Side-chain choices in a minibinder for a DUF192 protein

The starting design was an 86-residue minibinder of helices and a small sheet, modelled against a DUF192 domain-containing protein from Planctomycetota. All structures and binding effects described here were computed, and none was measured.

Target sequence: MSARRTWRTCLTAAALGLTAGGSCSPSKSNPLDDMTTARITIGEHAFEVWVAADDATREKGLMFVPAEQLADLSDGAHRGMIFVFETERLLSFWMKNTITALDIAFIDADGIIVKQHTMKPLDLGSYPSERPARFALEVRANLFAELGIKTGDHVEIPPSVLKTEE

Starting design: DEELKKLAKKMGISEEQFEKLLEMAEKFDSGEEFLEELKKSKGYKEVQEGAFLFLFGDNYYIAAMDDDYDLLAIQKISKEEYEEIQ

Co-folded model of the target and the binder:
């Protein structure tokens, strides 16, 4: 059995952000399909987000996720990931192993956006919240500007996300 | 053929460019051999351990591999992104 056919399958799977069966070790990719999702709202804009509420999912984040997986959903909702922490604290994020440019919004316990950044792929520099935050929302780069979402805006976070007892 | 066309469109490249990329990958028995060949090109740039940029068929790409040289992710990026990423 030639390893060459394995490479073609892996290349296709990696390009689509799919977990490949067989010879492409799917446990090494980002298993987003297993994550809980939630619906959040900022103004008139709806987001369908993966919920990263434990240490493992927060650490993995959007590592290895291609831009296609962050495209808007068919109903018009925006795709993203919400990171949930038990308490407010100064947060700092990086783009290790993150091949897709992202916007991030840091959100305090009252649901107010306190800081935003547009983050470059693979940037190991720090992107700090600069103010205490309990949540972080990551979406495709430049989306917040496109939607007019700014520091000071309120994020409507559903109770299911607030119950992050782990 | 129709599946190939759909995949190429999702990557933002032509069907011909995607087929050439797949044909190039098929020349190697492993990710290690593939990476060693990419390192010989002028467009190759390692950004962090296991994460790199390369040029193929007039397109710029970003990719990541694990310690076993399994390809974990790949996508086309713009020339501007290629020049900005360190």
């Amino acid at each position: 059995m030639s390893a060459r056919r394995t490479w073609r399958t892996c290349l296709t799977a990696a390009a689509l952000g799919l977990t490949a069966g067989g010879s492409c070790s799917p446990s090494k990719s980002n298993p987003l399909d297993d994550m809980t999702t939630a619906r959040i709202t900022i103004g008139e804009h709806a987001f369908e987000v993966w919920v990263a509420a434990d240490d493992a999912t927060r650490e993995k984040g959007l590592m290895f996720v291609p831009a296609e997986q962050l495209a808007d959903l068919s109903d018009g909702a925006h795709r993203g990931m919400i990171f949930v922490f038990e308490t407010e604290r100064l947060l700092s994020f990086w783009m290790k192993n993150t091949i897709t440019a992202l916007d991030i919004a840091f959100i305090d316990a009252d649901g107010i956006i306190v800081k935003q950044h547009t983050m470059k792929p693979l940037d190991l520099g720090s992107y700090p919240s600069e103010r205490p935050a309990r949540f972080a929302l990551e979406v495709r780069a430049n989306l917040f500007a496109e939607l007019g979402i700014k520091t000071g805006d309120h994020v409507e976070i559903p109770p299911s996300v607030l119950k992050t007892e782990e | 053929d129709e599946e190939l066309k759909k995949l190429a469109k999702k990557m933002g490249i032509s069907e011909e460019q995607f087929e050439k990329l797949l044909e190039m990958a098929e020349k190697f028995d492993s990710g290690e051999e593939f990476l060693e060949e990419l390192k010989k090109s002028k467009g190759y740039k390692e950004v962090q351990e296991g994460a790199f940029l390369f040029l193929f068929g007039d397109n710029y790409y970003i990719a990541a591999m694990d310690d076993d040289y399994d390809l974990l992710a790949i996508q086309k990026i713009s020339k501007e992104e290629y020049e900005e990423i360190q």

The binder's helices lay along the target's N-terminal stretch, around W7, L11 and L16, while its strands covered target F64, I99 and L122. Substitution positions below always refer to the binder. Each variant was built on and compared with the current lead, initially the starting design.

The first variant changed L to I at position 21, D to S at 66 and L to Q at 72. Binder L21 had touched target L11, D66 had formed a salt bridge with target K28, and L72 had rested on target K28 and F64. The result was a predicted loss. The pose shifted, and although Q72 gained a hydrogen bond to the target's S29 backbone, the L11 contact and salt bridge disappeared, which may have outweighed it.

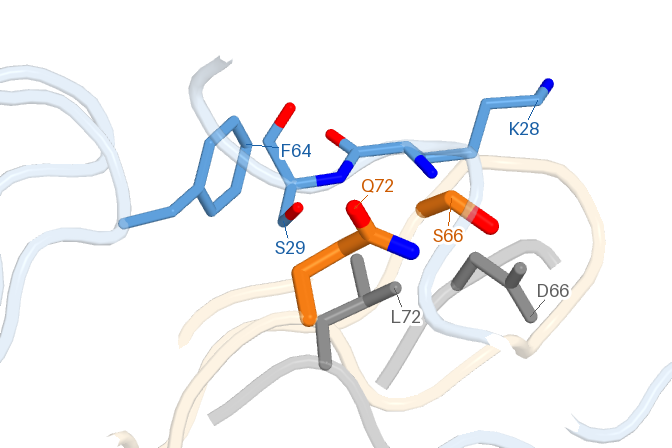
L to Q at 72 and D to S at 66 near target K28, S29 and F64, with old side chains gray, new ones orange and target residues blue. Throughout, dashed lines are the polar contacts of just the one model drawn; the description keeps to bonds found in a majority of the models.

Next came L to Q at position 7, K to R at 10 and N to L at 59. In the first helix, L7 had touched target T12 and L16, and K10 target L16 and E68; N59 had no steady contact. This brought a predicted gain, and all three substitutions entered the current lead. Q7 kept the leucine's partners and L59 stayed off the interface. R10 added a salt bridge with target E68, a hydrogen bond to the L16 backbone and contact with Q69. Arginine's broad charged tip is a plausible cause, though it was not tested alone.

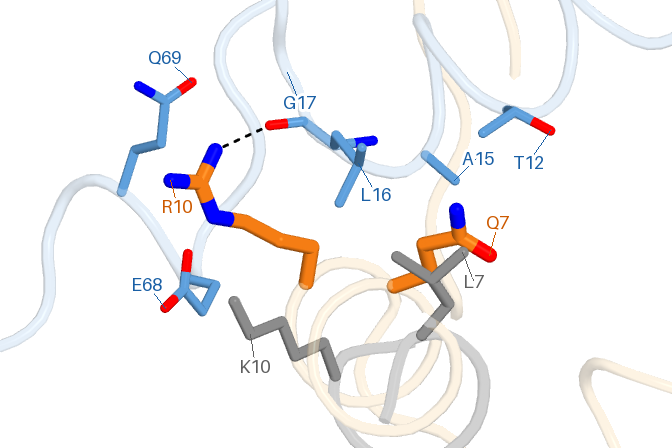
K to R at 10 and L to Q at 7 beside target T12, L16, E68 and Q69.

Another variant combined Q to E at position 7 with Q to I at 75. Q7 had lain against target T12 and L16. Q75, on the fourth strand, had touched target P66 and I99 and hydrogen-bonded to T100 and the backbones of A67 and I99. A large predicted loss followed, with no reliable placement of the binder. Isoleucine cannot make those side-chain hydrogen bonds, although the new charge at 7 may also have mattered.

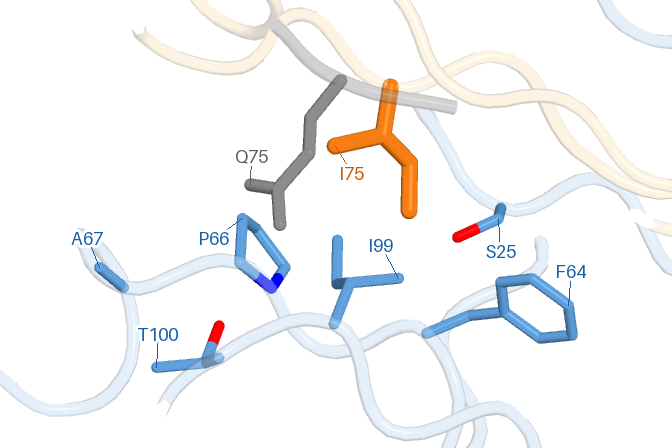
Q to I at 75 among target P66, A67, I99 and T100.

R to S at position 10 was tried with F to W at 34 and I to V at 74. R10 had engaged target L16, E68 and Q69, F34 target W7, and I74 target L11 and A14. Predicted binding was essentially unchanged, and the current lead stayed. W34 kept its partner, while S10 and V74 only grazed the target. In the shifted pose binder K9 paired with target E68, perhaps standing in for the arginine.

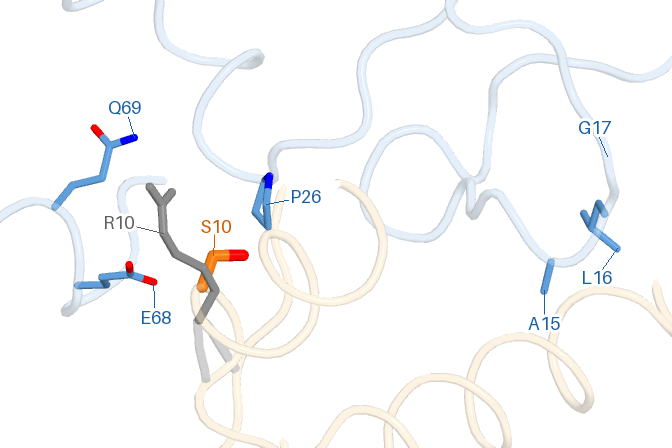
R to S at 10 near target L16, E68 and Q69.

A to T at position 51 and L to V at 71 altered a strand residue touching target L122 and a loop residue touching target L11 and A14. The pair gave a predicted loss. Both kept their partners and V71 also reached target W7, so the contacts offer no clear explanation.

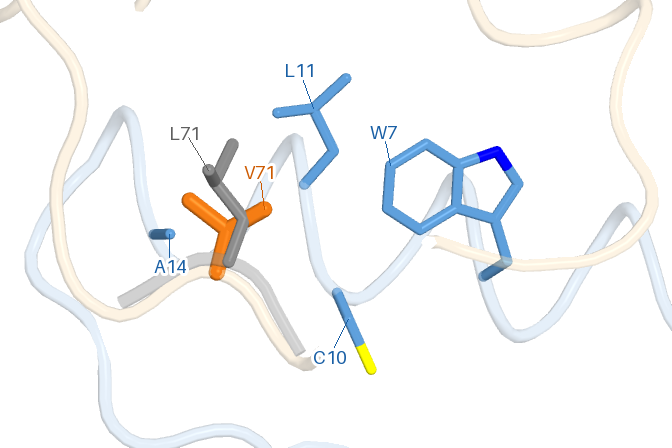
L to V at 71 beside target W7, L11 and A14.

R to L at position 10 came with A to M at 51, replacing the salt-bridge partner of target E68 and the alanine against target L122. The predicted loss was large. L10 retained only target L16, while M51 spread to target F64 and N97 as binder V47 lost L122. The missing charge, crowding by methionine, or both could have been responsible.

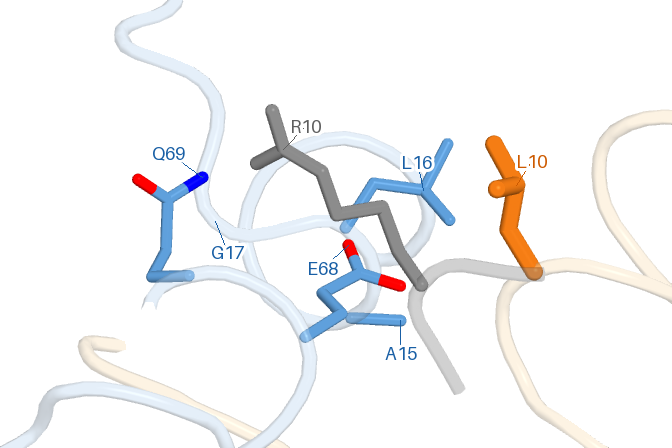
R to L at 10 near target L16 and E68.

The following variant made A to P at position 51, beside target L122, and D to L at 67, a loop position without steady contact. It showed a large predicted loss. P51 still touched target L122 and L67 gained nothing. Proline lacks a backbone amide hydrogen and may have disturbed the strand.

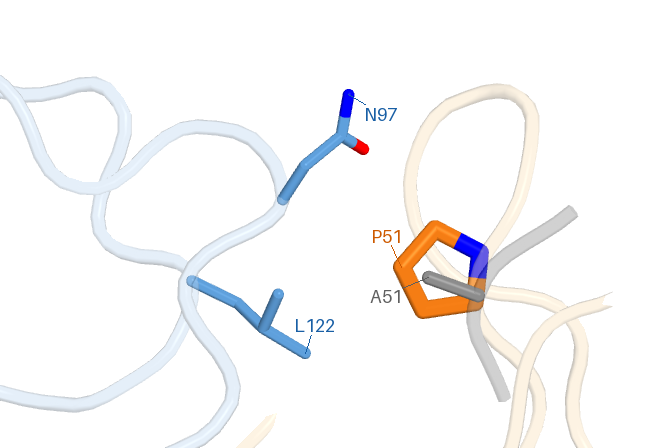
A to P at 51 next to target N97 and L122.

R to K at position 10 was joined by E to D at 16 and G to F at 57. Of the old residues, only R10 had steady contacts, with target L16, E68 and Q69. A predicted loss resulted. The pose moved, and none of the new side chains held on to the target. Positive charge at 10 was apparently not enough here, though the other substitutions may have strained the fold.

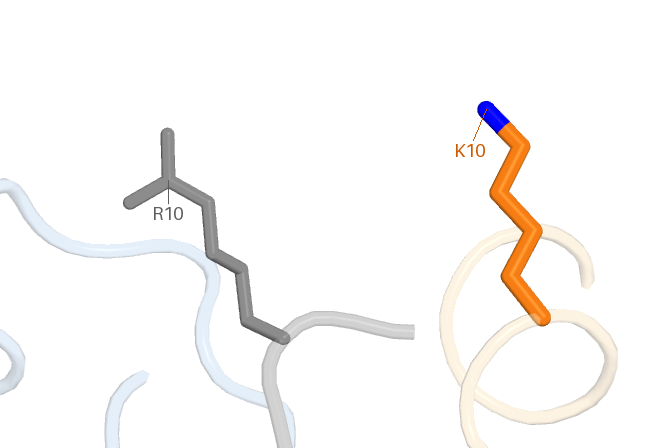
R to K at 10, with the old binder laid onto the new pose and no target residue close enough to be drawn.

Q to V at position 7 was paired with E to Y at 81. Q7 had touched target T12 and L16, and E81, in the last helix, had brushed target A101 and P121. Together they produced a large predicted loss, even though Y81 met target P121 and hydrogen-bonded to the I99 backbone. V7 lost target T12, and valine's poor fit to helices may have contributed.

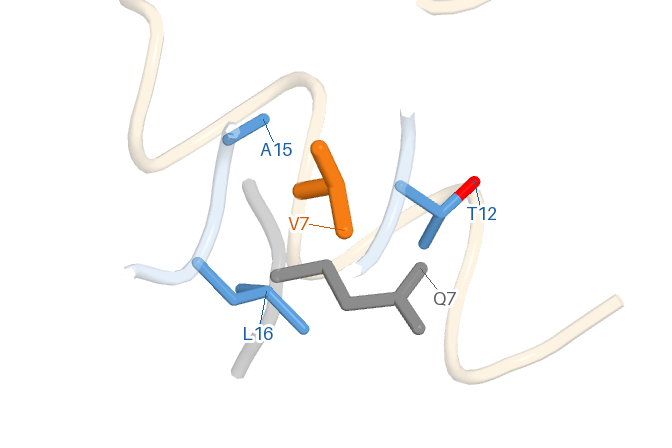
Q to V at 7 near target T12 and L16.

A further variant made R to K at position 10, F to I at 28 and Q to M at 75. R10 had paired with target E68, F28 had skimmed target R4 and W7, and Q75 had hydrogen-bonded to target A67, I99 and T100. The outcome was a large predicted loss. In a shifted pose, I28 touched target W7 and K10 had no steady partner. M75 occupied the glutamine's site without its hydrogen bonds, suggesting, as isoleucine had, that this site needs a polar group.

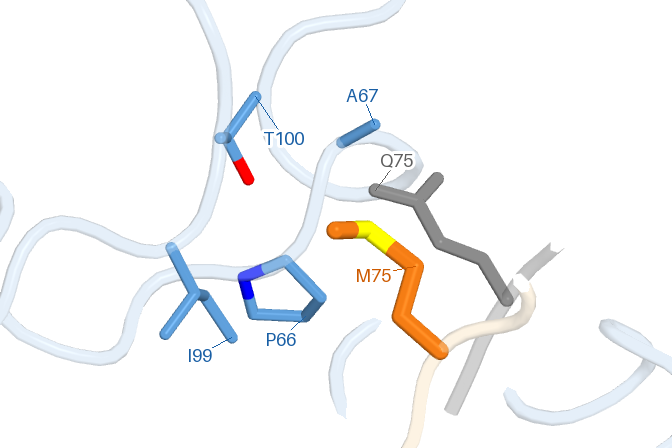
Q to M at 75 among target P66, A67, I99 and T100.

R to N at position 10 was combined with Q to L at 48. R10 had reached target L16, E68 and Q69, while Q48, on the first strand, had touched target L122 and L124 and hydrogen-bonded to the N97 and L122 backbones. This led to a predicted loss. N10 kept only target L16, and L48 only the nonpolar contacts. Giving up polar interactions at both sites with nothing in return may explain it.

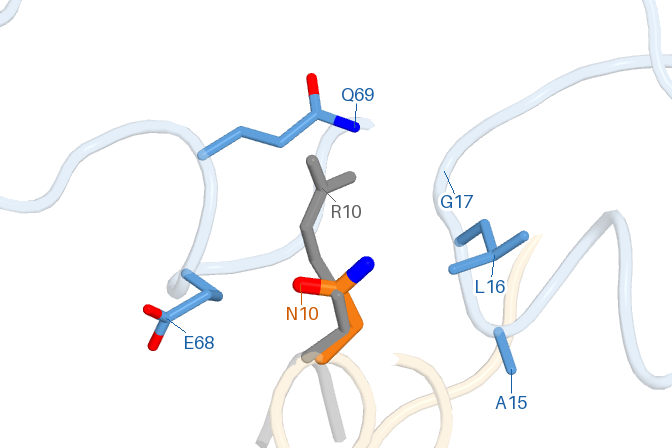
R to N at 10 near target L16, E68 and Q69.

F to Y at position 18 and D to L at 70 replaced a second-helix residue touching target A15 and a loop residue touching target C10. They yielded a predicted gain and both joined the current lead. The pose shifted: Y18 rested on target L11 and hydrogen-bonded to the T12 backbone, L70 met target W7 and T9, and binder A25 and F28 formed backbone hydrogen bonds with target R8. Binder R10 now lay by target P26 and P66. The added hydroxyl and the nonpolar surface against tryptophan probably suited this N-terminal stretch, but their effects were not separated.

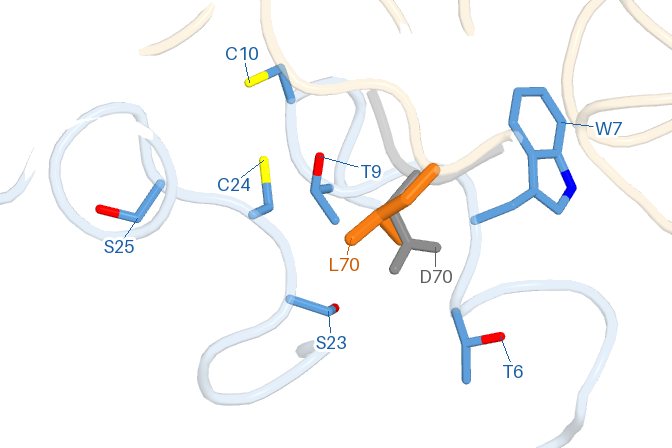
D to L at 70 beside target W7, T9 and C10.

Then came S to F at position 30, Q to W at 48 and A to I at 73. S30 had grazed target W7, Q48 had engaged target N97, L122 and L124, and A73 had faced target F64 and I99. The predicted loss was large, and no dependable complex emerged. Each substitution added bulk, so crowding is a reasonable guess.

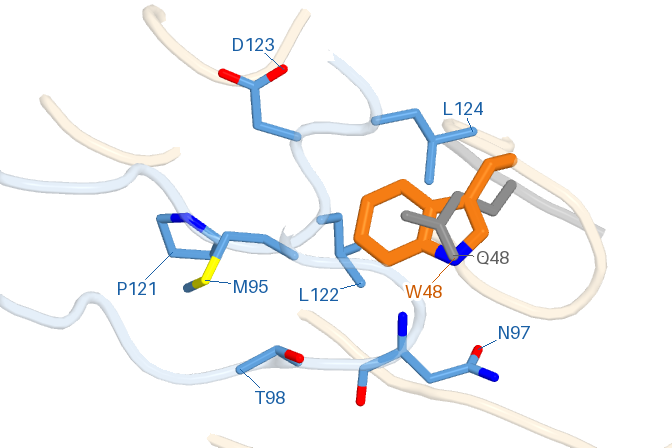
Q to W at 48, with the variant laid onto the earlier design's pose, near target N97, L122 and L124.

R to Y at position 10 and A to V at 51 changed residues resting on target P26 and P66, and on target L122, respectively. A large predicted loss ensued. Y10 touched target E68 instead, V51 kept L122, and binder A25 lost its hydrogen bond to target R8. Every replacement of A51 had accompanied a predicted loss, hinting at limited room, though none was made alone.

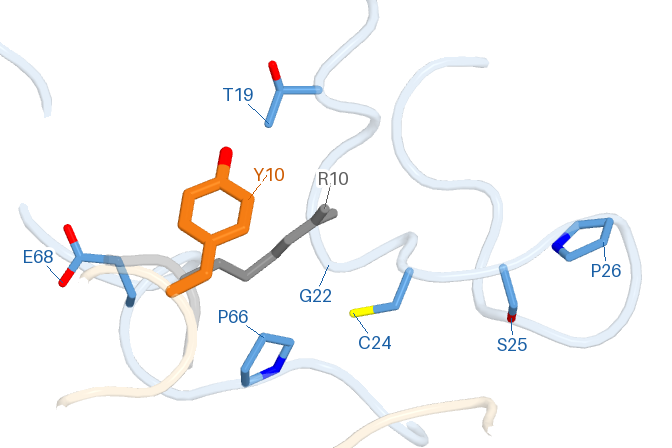
R to Y at 10 near target P26, P66 and E68.

E to R at position 26 went with F to E at 28. E26 had lightly touched target R8 and L16, and F28 had a backbone hydrogen bond with target R8. The variant registered a predicted loss. R26 only brushed target L11, E28 had no steady contact, and binder M11, Y18 and L22 all left target L11 as the pose moved. A new salt bridge from binder D29 to target R8 apparently did not compensate.

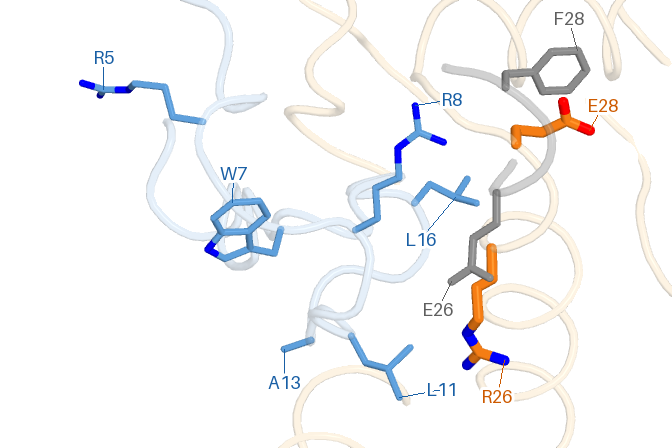
E to R at 26 and F to E at 28 near target W7, R8 and L11.

I to L at position 62 was tested with I to E at 85. I62, on the third strand, had touched target I99 and L122, and I85 target P121. This caused a large predicted loss, leaving the binder's placement uncertain. A charge beside a nonpolar patch is a likely culprit, though leucine's different branching could also have hurt.

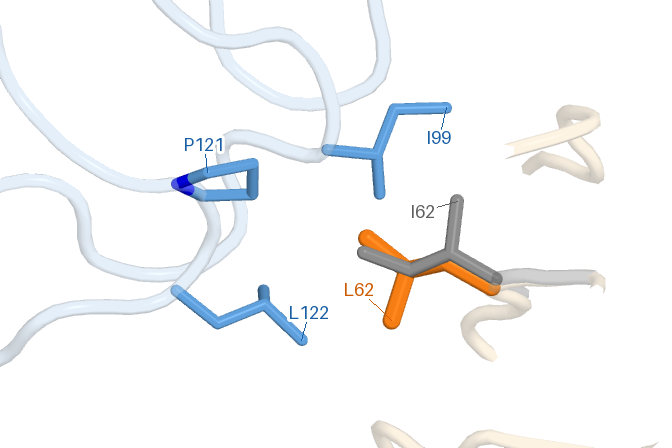
I to L at 62, with the variant laid onto the earlier design's pose, near target I99, P121 and L122.

Q to T at position 48 was made with A to V at 64. Q48 had hydrogen-bonded to target N97 and L122 and touched L122 and L124, while A64 had faced target F64. The pair gave a predicted gain and was kept. T48 retained only target L124, so the glutamine's hydrogen bonds were dispensable in this combination. V64 reached both target F64 and N97. Better filling of that space, or the affinity of both side chains for strand geometry, may have helped.

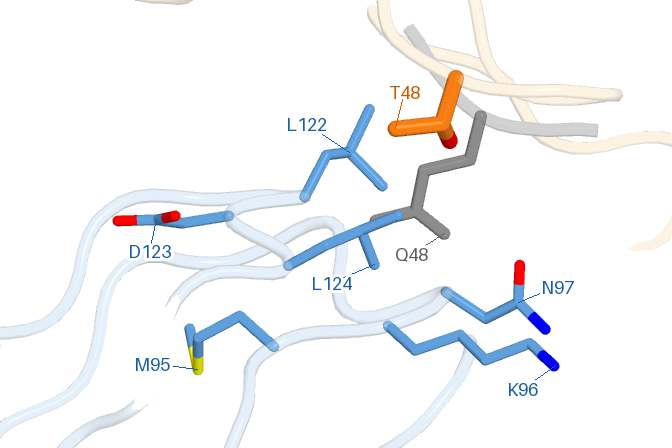
Q to T at 48 near target N97, L122 and L124.

That variant was the best overall, a large predicted gain over the start with a confidently modelled interface. It carried Q7, R10, Y18, T48, L59, V64 and L70.

Final design: DEELKKQAKRMGISEEQYEKLLEMAEKFDSGEEFLEELKKSKGYKEVTEGAFLFLFGDLYYIAVMDDDYLLLAIQKISKEEYEEIQ

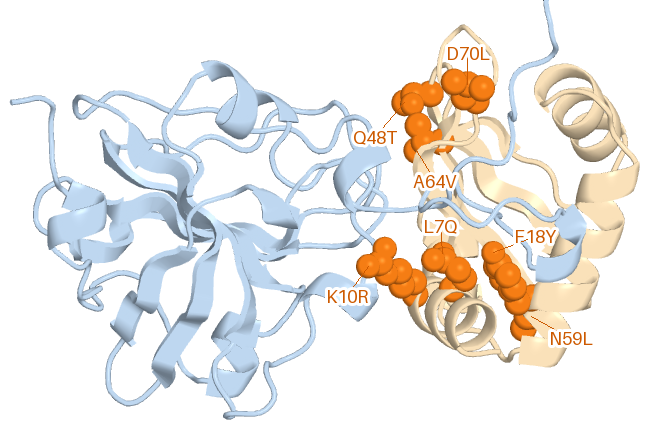
The whole final complex, with the target pale blue, the binder pale orange and side chains that differ from the start as orange spheres.

The predictions favor a binder that holds two regions of this target. Along the N-terminal stretch, they favor nonpolar side chains around target L11 (binder M11, L21, L22 and L71) and W7 (binder F34, M65, L70 and L71). They also favor tyrosine at 18, which can bond to the target's T12 backbone, and a binder backbone free to pair with target W7 and R8. Arginine was the preferred residue at 10, although its partners changed with the pose, ending at target C24 and P26, and serine was tolerated in one combination.

Against target F64, I99, P121, L122 and L124, the predictions favor compact, mostly nonpolar side chains: binder V47, T48, A51, I62, V64, A73 and I85, with glutamine at 75 to hydrogen-bond to target A67, I99 and T100. They argue against nonpolar residues at 75, extra bulk at 48, 51 or 73, proline at 51, and acidic residues at 7, 28 or 85. Because substitutions always came in groups, each of these preferences is an inference.